# Design review: antibody Fv variants against a Cupriavidus BON domain-containing protein

The target was a BON domain-containing protein from Cupriavidus.

Target sequence: MMQTEIQASTWTSPDEEDELLRERIGTCIAEACGGDMPDGVAVHVVDRQVTITGRVEDSDLSRRIAQAAATPPGILGVTNLLVTRVPSQAQGS

Starting Fv, with heavy (HC) and light (LC) chains each numbered sequentially: VH: QVQLQESGPGLVKPSQTLSLTCSFSGFSLNDKDIRVGWIRQPSGKGLEWLAYIRFDDGKRYNPSLKSRLTISKDTSKNQVSLKITSVTAADTAVYFCARLKGPLADYWGQGTLVTVSS VL: DIQMTQSTSSLSASVGDRVTITCRASQRIYNALAWYQQKPGKAVKLLIYYASRLQSGVPSRFSGSGSGTDYTLTISSLQQEDFATYFCQQVSRRPFTFGQGTKLEIK

Every structure and outcome here was predicted by computation, and none was measured in a laboratory.

## HC Arg60 to Tyr and LC Arg53 to Asn

HC Arg60, in CDR-H2, lay against target Pro14 and formed a salt bridge with target Asp47. LC Arg53, in CDR-L2, touched target Leu81 and hydrogen-bonded to its backbone. The predicted effect of the two substitutions on binding was favorable, and this candidate replaced the starting design as the reference.

HC Tyr60 only grazed Pro14, while LC Asn53 still touched Leu81. Two polar interactions had gone, so the contacts did not explain the gain, and neither substitution could be credited alone.

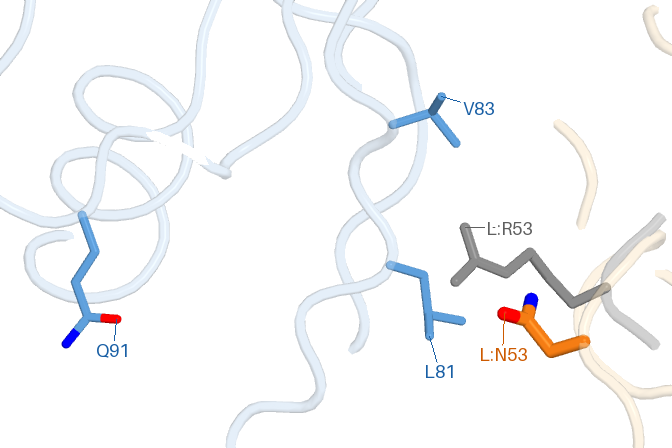
LC Arg53 to Asn, with the old side chain gray, the new one orange, and target Leu81, Val83 and Gln91 blue. These views use one predicted model apiece and draw its polar contacts as dashes; the discussion ignores those that don't recur across predictions.

## LC Ala32 to Thr and LC Tyr50 to Thr

LC Ala32, in CDR-L1, lightly touched target His44. LC Tyr50, in CDR-L2, covered target His44, Thr51 and Thr53 on the strands and Leu81 in a loop. Judged against the reference, the pair conferred greatly diminished predicted binding.

The pose shifted, leaving LC Thr32 brushing His44 and Thr51 and LC Thr50 against target Thr79. HC Arg54 lost its salt bridge to target Asp47. A small threonine probably could not replace the broad aromatic ring, although crowding at LC position 32 may also have contributed.

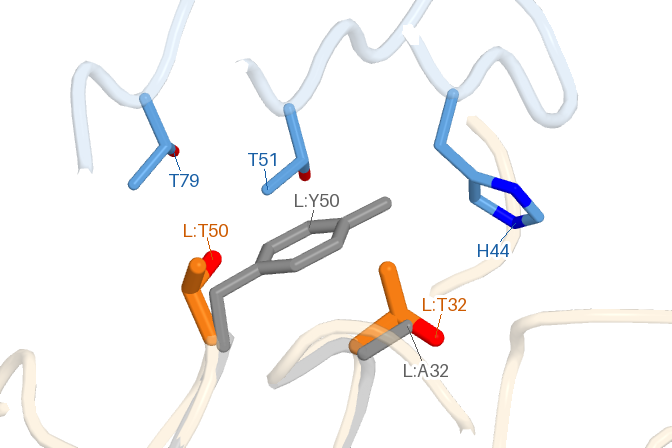
LC Tyr50 to Thr and LC Ala32 to Thr near target His44, Thr51 and Thr79, with the old binder overlaid on the new pose.

## HC Arg54 to Leu

HC Arg54, in CDR-H2, rested against the target loop residue Asp47 and paired with its charge. Leucine rendered the binder neither more nor less potent in predicted binding, and the reference was retained.

HC Leu54 kept the contact without the salt bridge, and HC Arg35 gained a hydrogen bond to the backbone of target Val46. The lost charge seemed dispensable, perhaps because HC Arg35 and LC Arg94 also paired with Asp47.

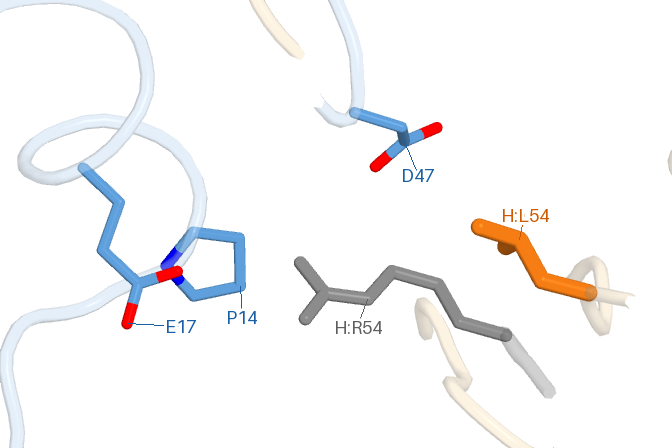
HC Arg54 to Leu beside target Pro14, Glu17 and Asp47.

## HC Lys32 to Tyr and HC Arg35 to Ser

In the reference's CDR-H1, HC Lys32 just reached target Leu76, and HC Arg35 formed a salt bridge with target Asp47. Modelled binding by this candidate resembled that of the reference, and neither substitution was kept.

HC Tyr32 settled more fully against Leu76, whereas HC Ser35 scarcely reached Asp47. Better hydrophobic packing may have offset the lost salt bridge, or both changes may have mattered little.

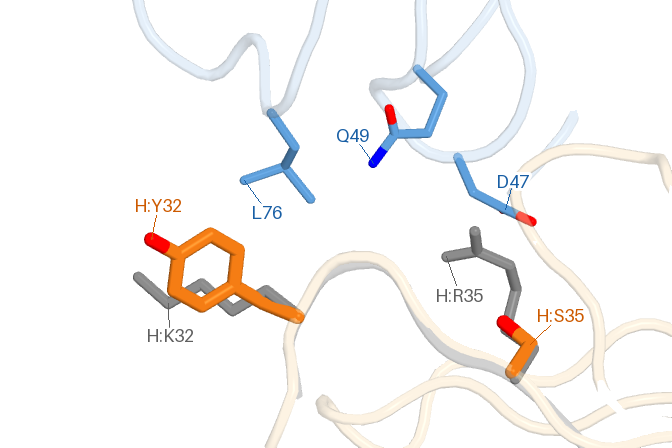
HC Arg35 to Ser and HC Lys32 to Tyr with target Asp47, Gln49 and Leu76.

## HC Arg54 to Leu and HC Pro103 to Ala

HC Arg54 paired with target Asp47, while HC Pro103, in CDR-H3, sat against the target strand residue Val46. Together the substitutions left predicted binding as it was and were not carried forward.

HC Leu54 still touched Asp47, and HC Ala103 still touched Val46. A small nonpolar side chain apparently sufficed there without proline's ring.

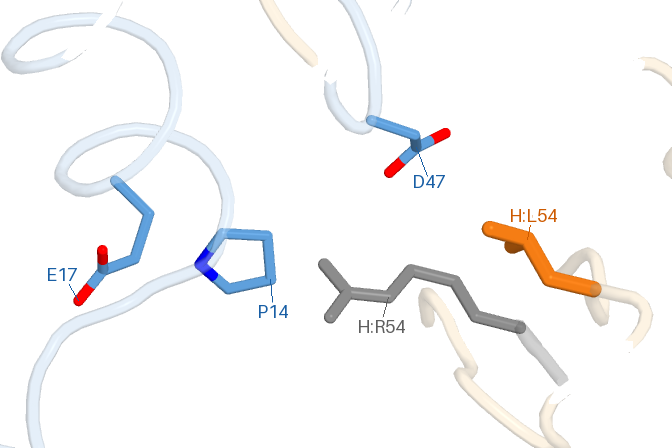
HC Arg54 to Leu, one of this candidate's substitutions, near target Pro14, Glu17 and Asp47.

## LC Val91 to Trp

LC Val91, in CDR-L3, made only marginal contact with target Val46. The binder bearing tryptophan was predicted to underperform the reference by a wide margin.

LC Trp91 reached target Thr51, Thr53 and Leu81, but in a shifted pose. LC Tyr50 lost target His44 and Thr51, and HC Pro103 lost Val46. The bulky indole probably did not fit the original arrangement, so its new contacts came at the expense of existing ones.

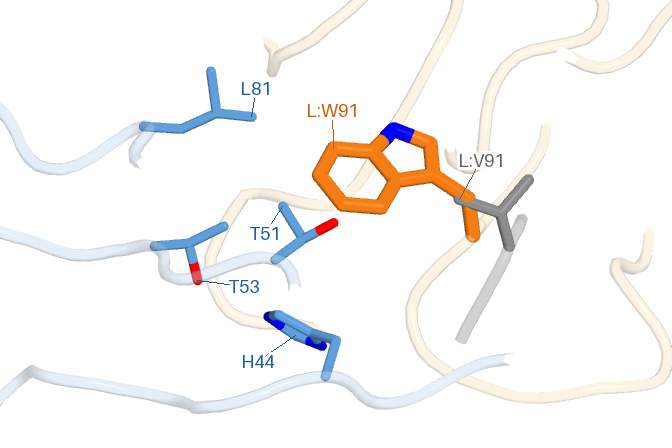
LC Val91 to Trp with target His44, Thr51, Thr53 and Leu81.

## LC Phe96 to Lys

The ring of LC Phe96, in CDR-L3, leaned on target Val46. The computed effect of lysine on binding was unfavorable.

LC Lys96 found no consistent partner on the target, and HC Pro103 also lost Val46. New contacts elsewhere, including a hydrogen bond from LC Tyr50 to target Thr51, did not compensate. A flexible, charged side chain was likely a poor cover for the hydrophobic valine.

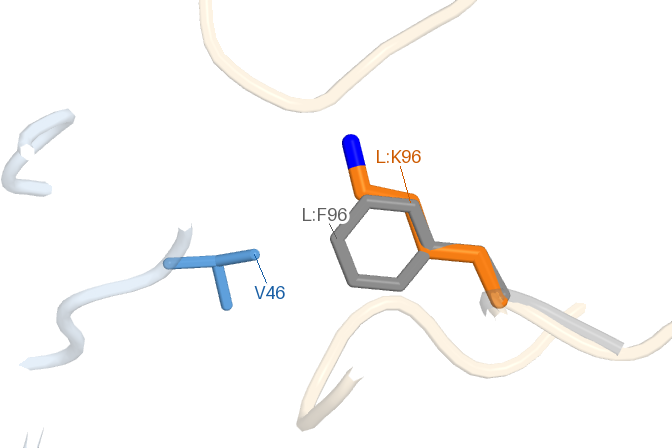
LC Phe96 to Lys near target Val46, with the old binder overlaid on the new pose.

## LC Val91 to Phe

This candidate put phenylalanine where LC Val91 had grazed target Val46. Relative to the reference, it conferred diminished predicted binding.

LC Phe91 touched Val46 just as faintly, although LC Tyr50 gained a hydrogen bond to target Thr51. The contacts did not explain the decline. The larger penalty for tryptophan, however, suggested that this position had little room for bulk.

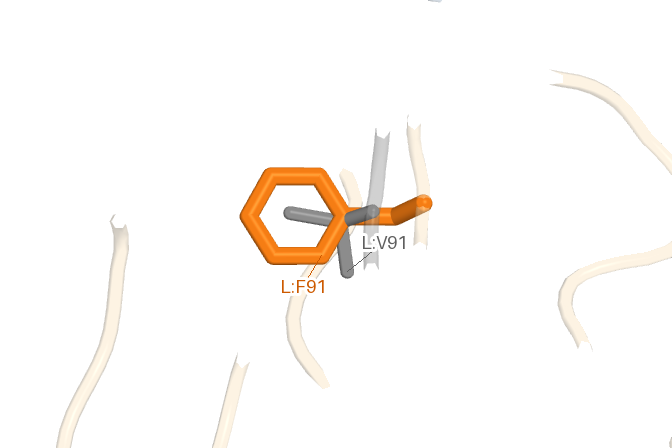
LC Val91 to Phe, with no target residue near enough to be drawn.

## HC Arg54 to Leu and LC Asn53 to Ile

HC Arg54 formed its salt bridge with target Asp47, and LC Asn53 lay against target Leu81. The two substitutions made the binder neither more nor less potent in modelled binding, so the reference stood.

Both new side chains kept those neighbors, although the salt bridge was lost, and HC Arg35 again bonded to the backbone of target Val46. Since HC Leu54 alone had been neutral, a more hydrophobic partner for Leu81 seemed to add little.

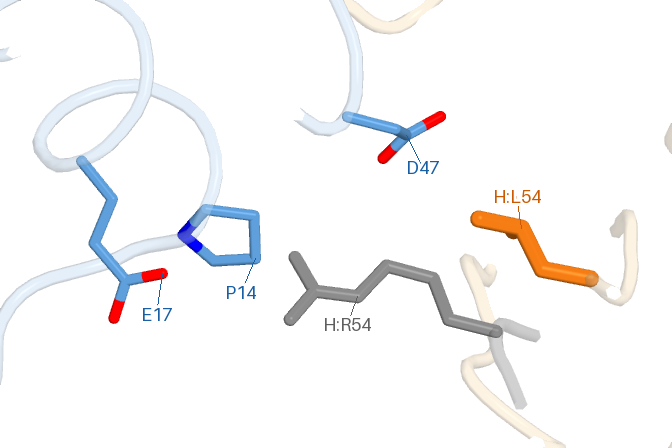
The HC Arg54 to Leu substitution of this pair, with target Pro14, Glu17 and Asp47.

## LC Ala32 to Tyr

The small LC Ala32 had only glancing contact with target His44. Predicted binding by the tyrosine variant trailed far behind that of the reference.

LC Tyr32 pressed against target His44 and Thr51, and the pose moved. LC Tyr50 lost target His44 and Thr53, while HC Pro103 lost target Val46. The new ring probably competed with LC Tyr50 for the same surface. Both candidates that enlarged LC Ala32 had shifted the pose, consistent with tight space.

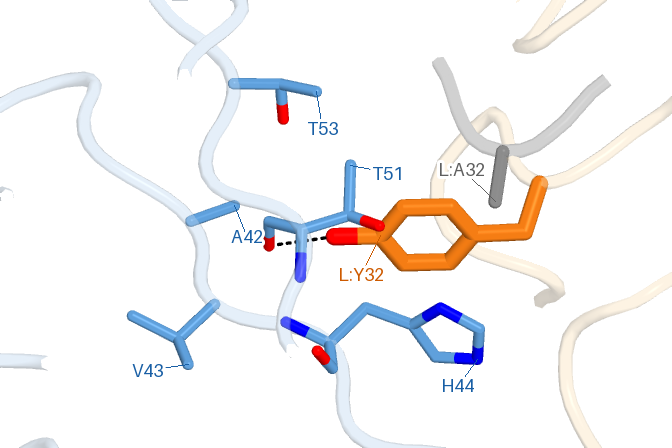
LC Ala32 to Tyr with target Ala42, Val43, His44, Thr51 and Thr53.

## LC Tyr50 to Leu and LC Asn53 to Val

LC Tyr50 spanned target His44, Thr51, Thr53 and Leu81, sharing Leu81 with LC Asn53. These substitutions greatly weakened predicted binding.

The binder could not be placed reliably, so no new contacts could be read. Losing the tyrosine was the likelier cause, since LC position 53 had tolerated isoleucine, a close relative of valine. Neither substitution was tested alone, however.

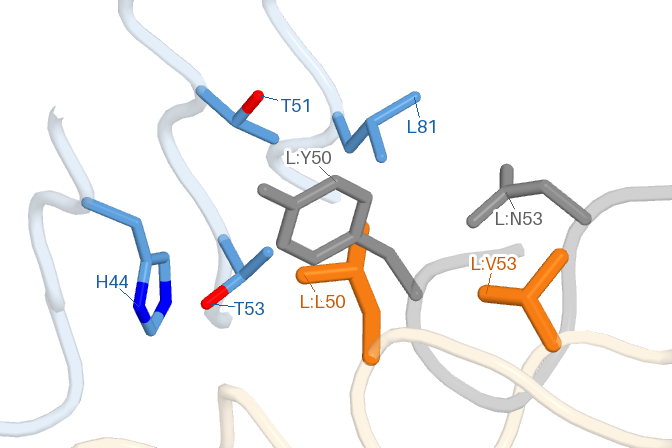
LC Tyr50 to Leu and LC Asn53 to Val with target His44, Thr51, Thr53 and Leu81.

## HC Arg35 to Gln and LC Asn53 to Ile

HC Arg35 touched target Asp47 and paired with its charge, while LC Asn53 contacted target Leu81. The binder bearing both substitutions underperformed the reference in the predictions.

HC Gln35 stayed against Asp47 without a salt bridge, and LC Ile53 stayed against Leu81. The missing charge was a plausible cause, given the earlier tolerance of LC Ile53. Yet HC Ser35 had carried no net penalty alongside HC Tyr32, so any need for this salt bridge appeared to depend on context.

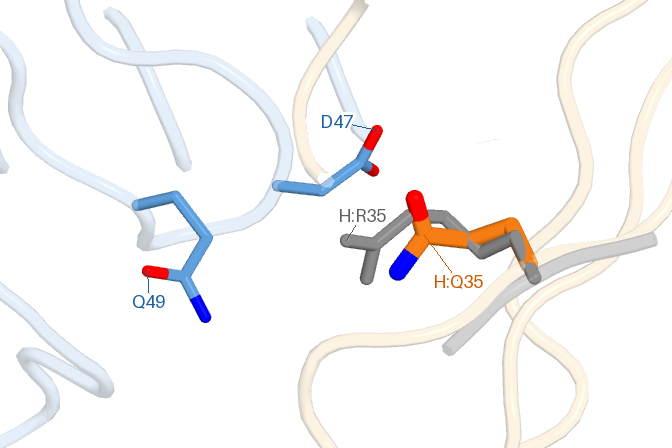
HC Arg35 to Gln beside target Asp47 and Gln49.

## LC Arg94 to Ile

LC Arg94, in CDR-L3, lay along Pro14 and Asp15 of a target helix and formed salt bridges with target Asp15, Asp18 and Asp47. The predicted effect of isoleucine on binding was strongly unfavorable.

LC Ile94 touched target Pro14 and Val46 and made a backbone hydrogen bond to Asp15, but the salt bridges were gone. Nonpolar packing apparently could not replace a positive charge amid these clustered carboxylates.

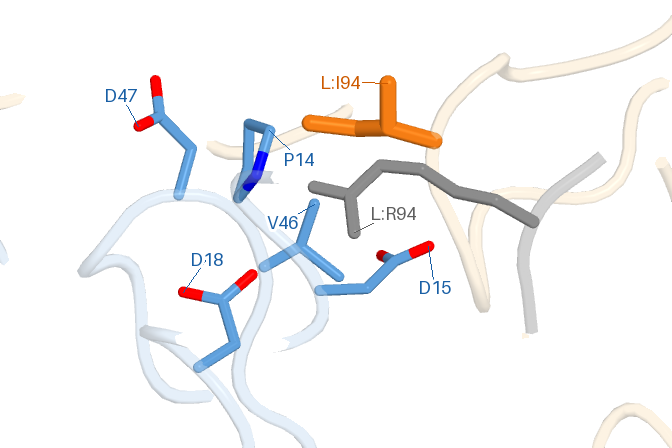
LC Arg94 to Ile with target Pro14, Asp15, Asp18, Val46 and Asp47.

## HC Pro103 to Asp and LC Arg94 to Glu

HC Pro103 rested on target Val46, and LC Arg94 engaged the target's aspartate cluster. Judged against the reference, the two acidic substitutions conferred sharply diminished predicted binding.

No dependable pose emerged. LC Glu94 would probably repel the aspartates, and HC Asp103 would place a charge against a hydrophobic side chain, but their contributions could not be separated.

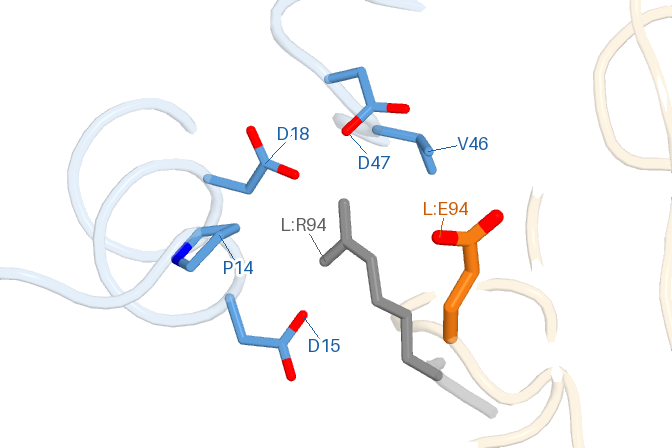
LC Arg94 to Glu with target Pro14, Asp15, Asp18, Val46 and Asp47.

## LC Ser92 to Tyr

LC Ser92, in CDR-L3, had no persistent contact with the target. Tyrosine rendered the binder more potent in predicted binding, and this candidate became the reference.

LC Tyr92 lay against target His44, and LC Tyr50 kept its contacts. The ring probably filled open space beside the imidazole, adding packing without displacing its neighbors.

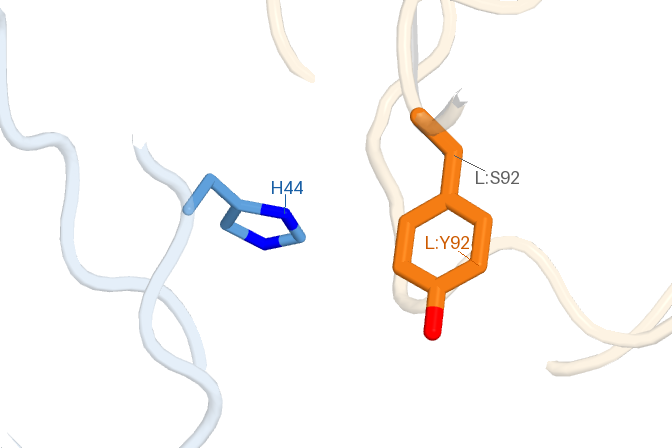
LC Ser92 to Tyr beside target His44.

## HC Arg60 to Tyr, LC Arg53 to Asn and LC Ser92 to Tyr combined

The best candidate overall carried these three substitutions. It ranked far above the starting design in predicted binding, and its interface was modelled with confidence.

Final sequences: VH: QVQLQESGPGLVKPSQTLSLTCSFSGFSLNDKDIRVGWIRQPSGKGLEWLAYIRFDDGKYYNPSLKSRLTISKDTSKNQVSLKITSVTAADTAVYFCARLKGPLADYWGQGTLVTVSS VL: DIQMTQSTSSLSASVGDRVTITCRASQRIYNALAWYQQKPGKAVKLLIYYASNLQSGVPSRFSGSGSGTDYTLTISSLQQEDFATYFCQQVYRRPFTFGQGTKLEIK

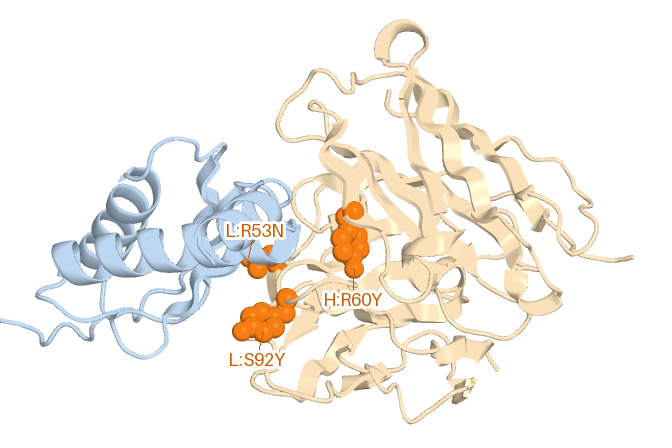
The whole final complex, with the target pale blue, the binder pale orange and side chains that differ from the start as orange spheres.

## What the predictions favored

The predictions favored a positive charge at LC Arg94, facing target Asp15, Asp18 and Asp47. HC Arg35 and HC Tyr52 also engaged Asp47, although the evidence for the former was mixed and the latter was never varied. The charge of HC Arg54 was dispensable.

Along the target's strands, they favored aromatic side chains at specific sites: LC Tyr92 on His44, LC Phe96 on Val46 and, judging from paired substitutions, LC Tyr50 across His44, Thr51, Thr53 and nearby Leu81. Either proline or alanine served at HC position 103.

They disfavored bulky rings at LC positions 32 and 91, lysine in place of LC Phe96, and a nonpolar or acidic replacement for LC Arg94. Added contact was favored where it left the existing pose and packing intact.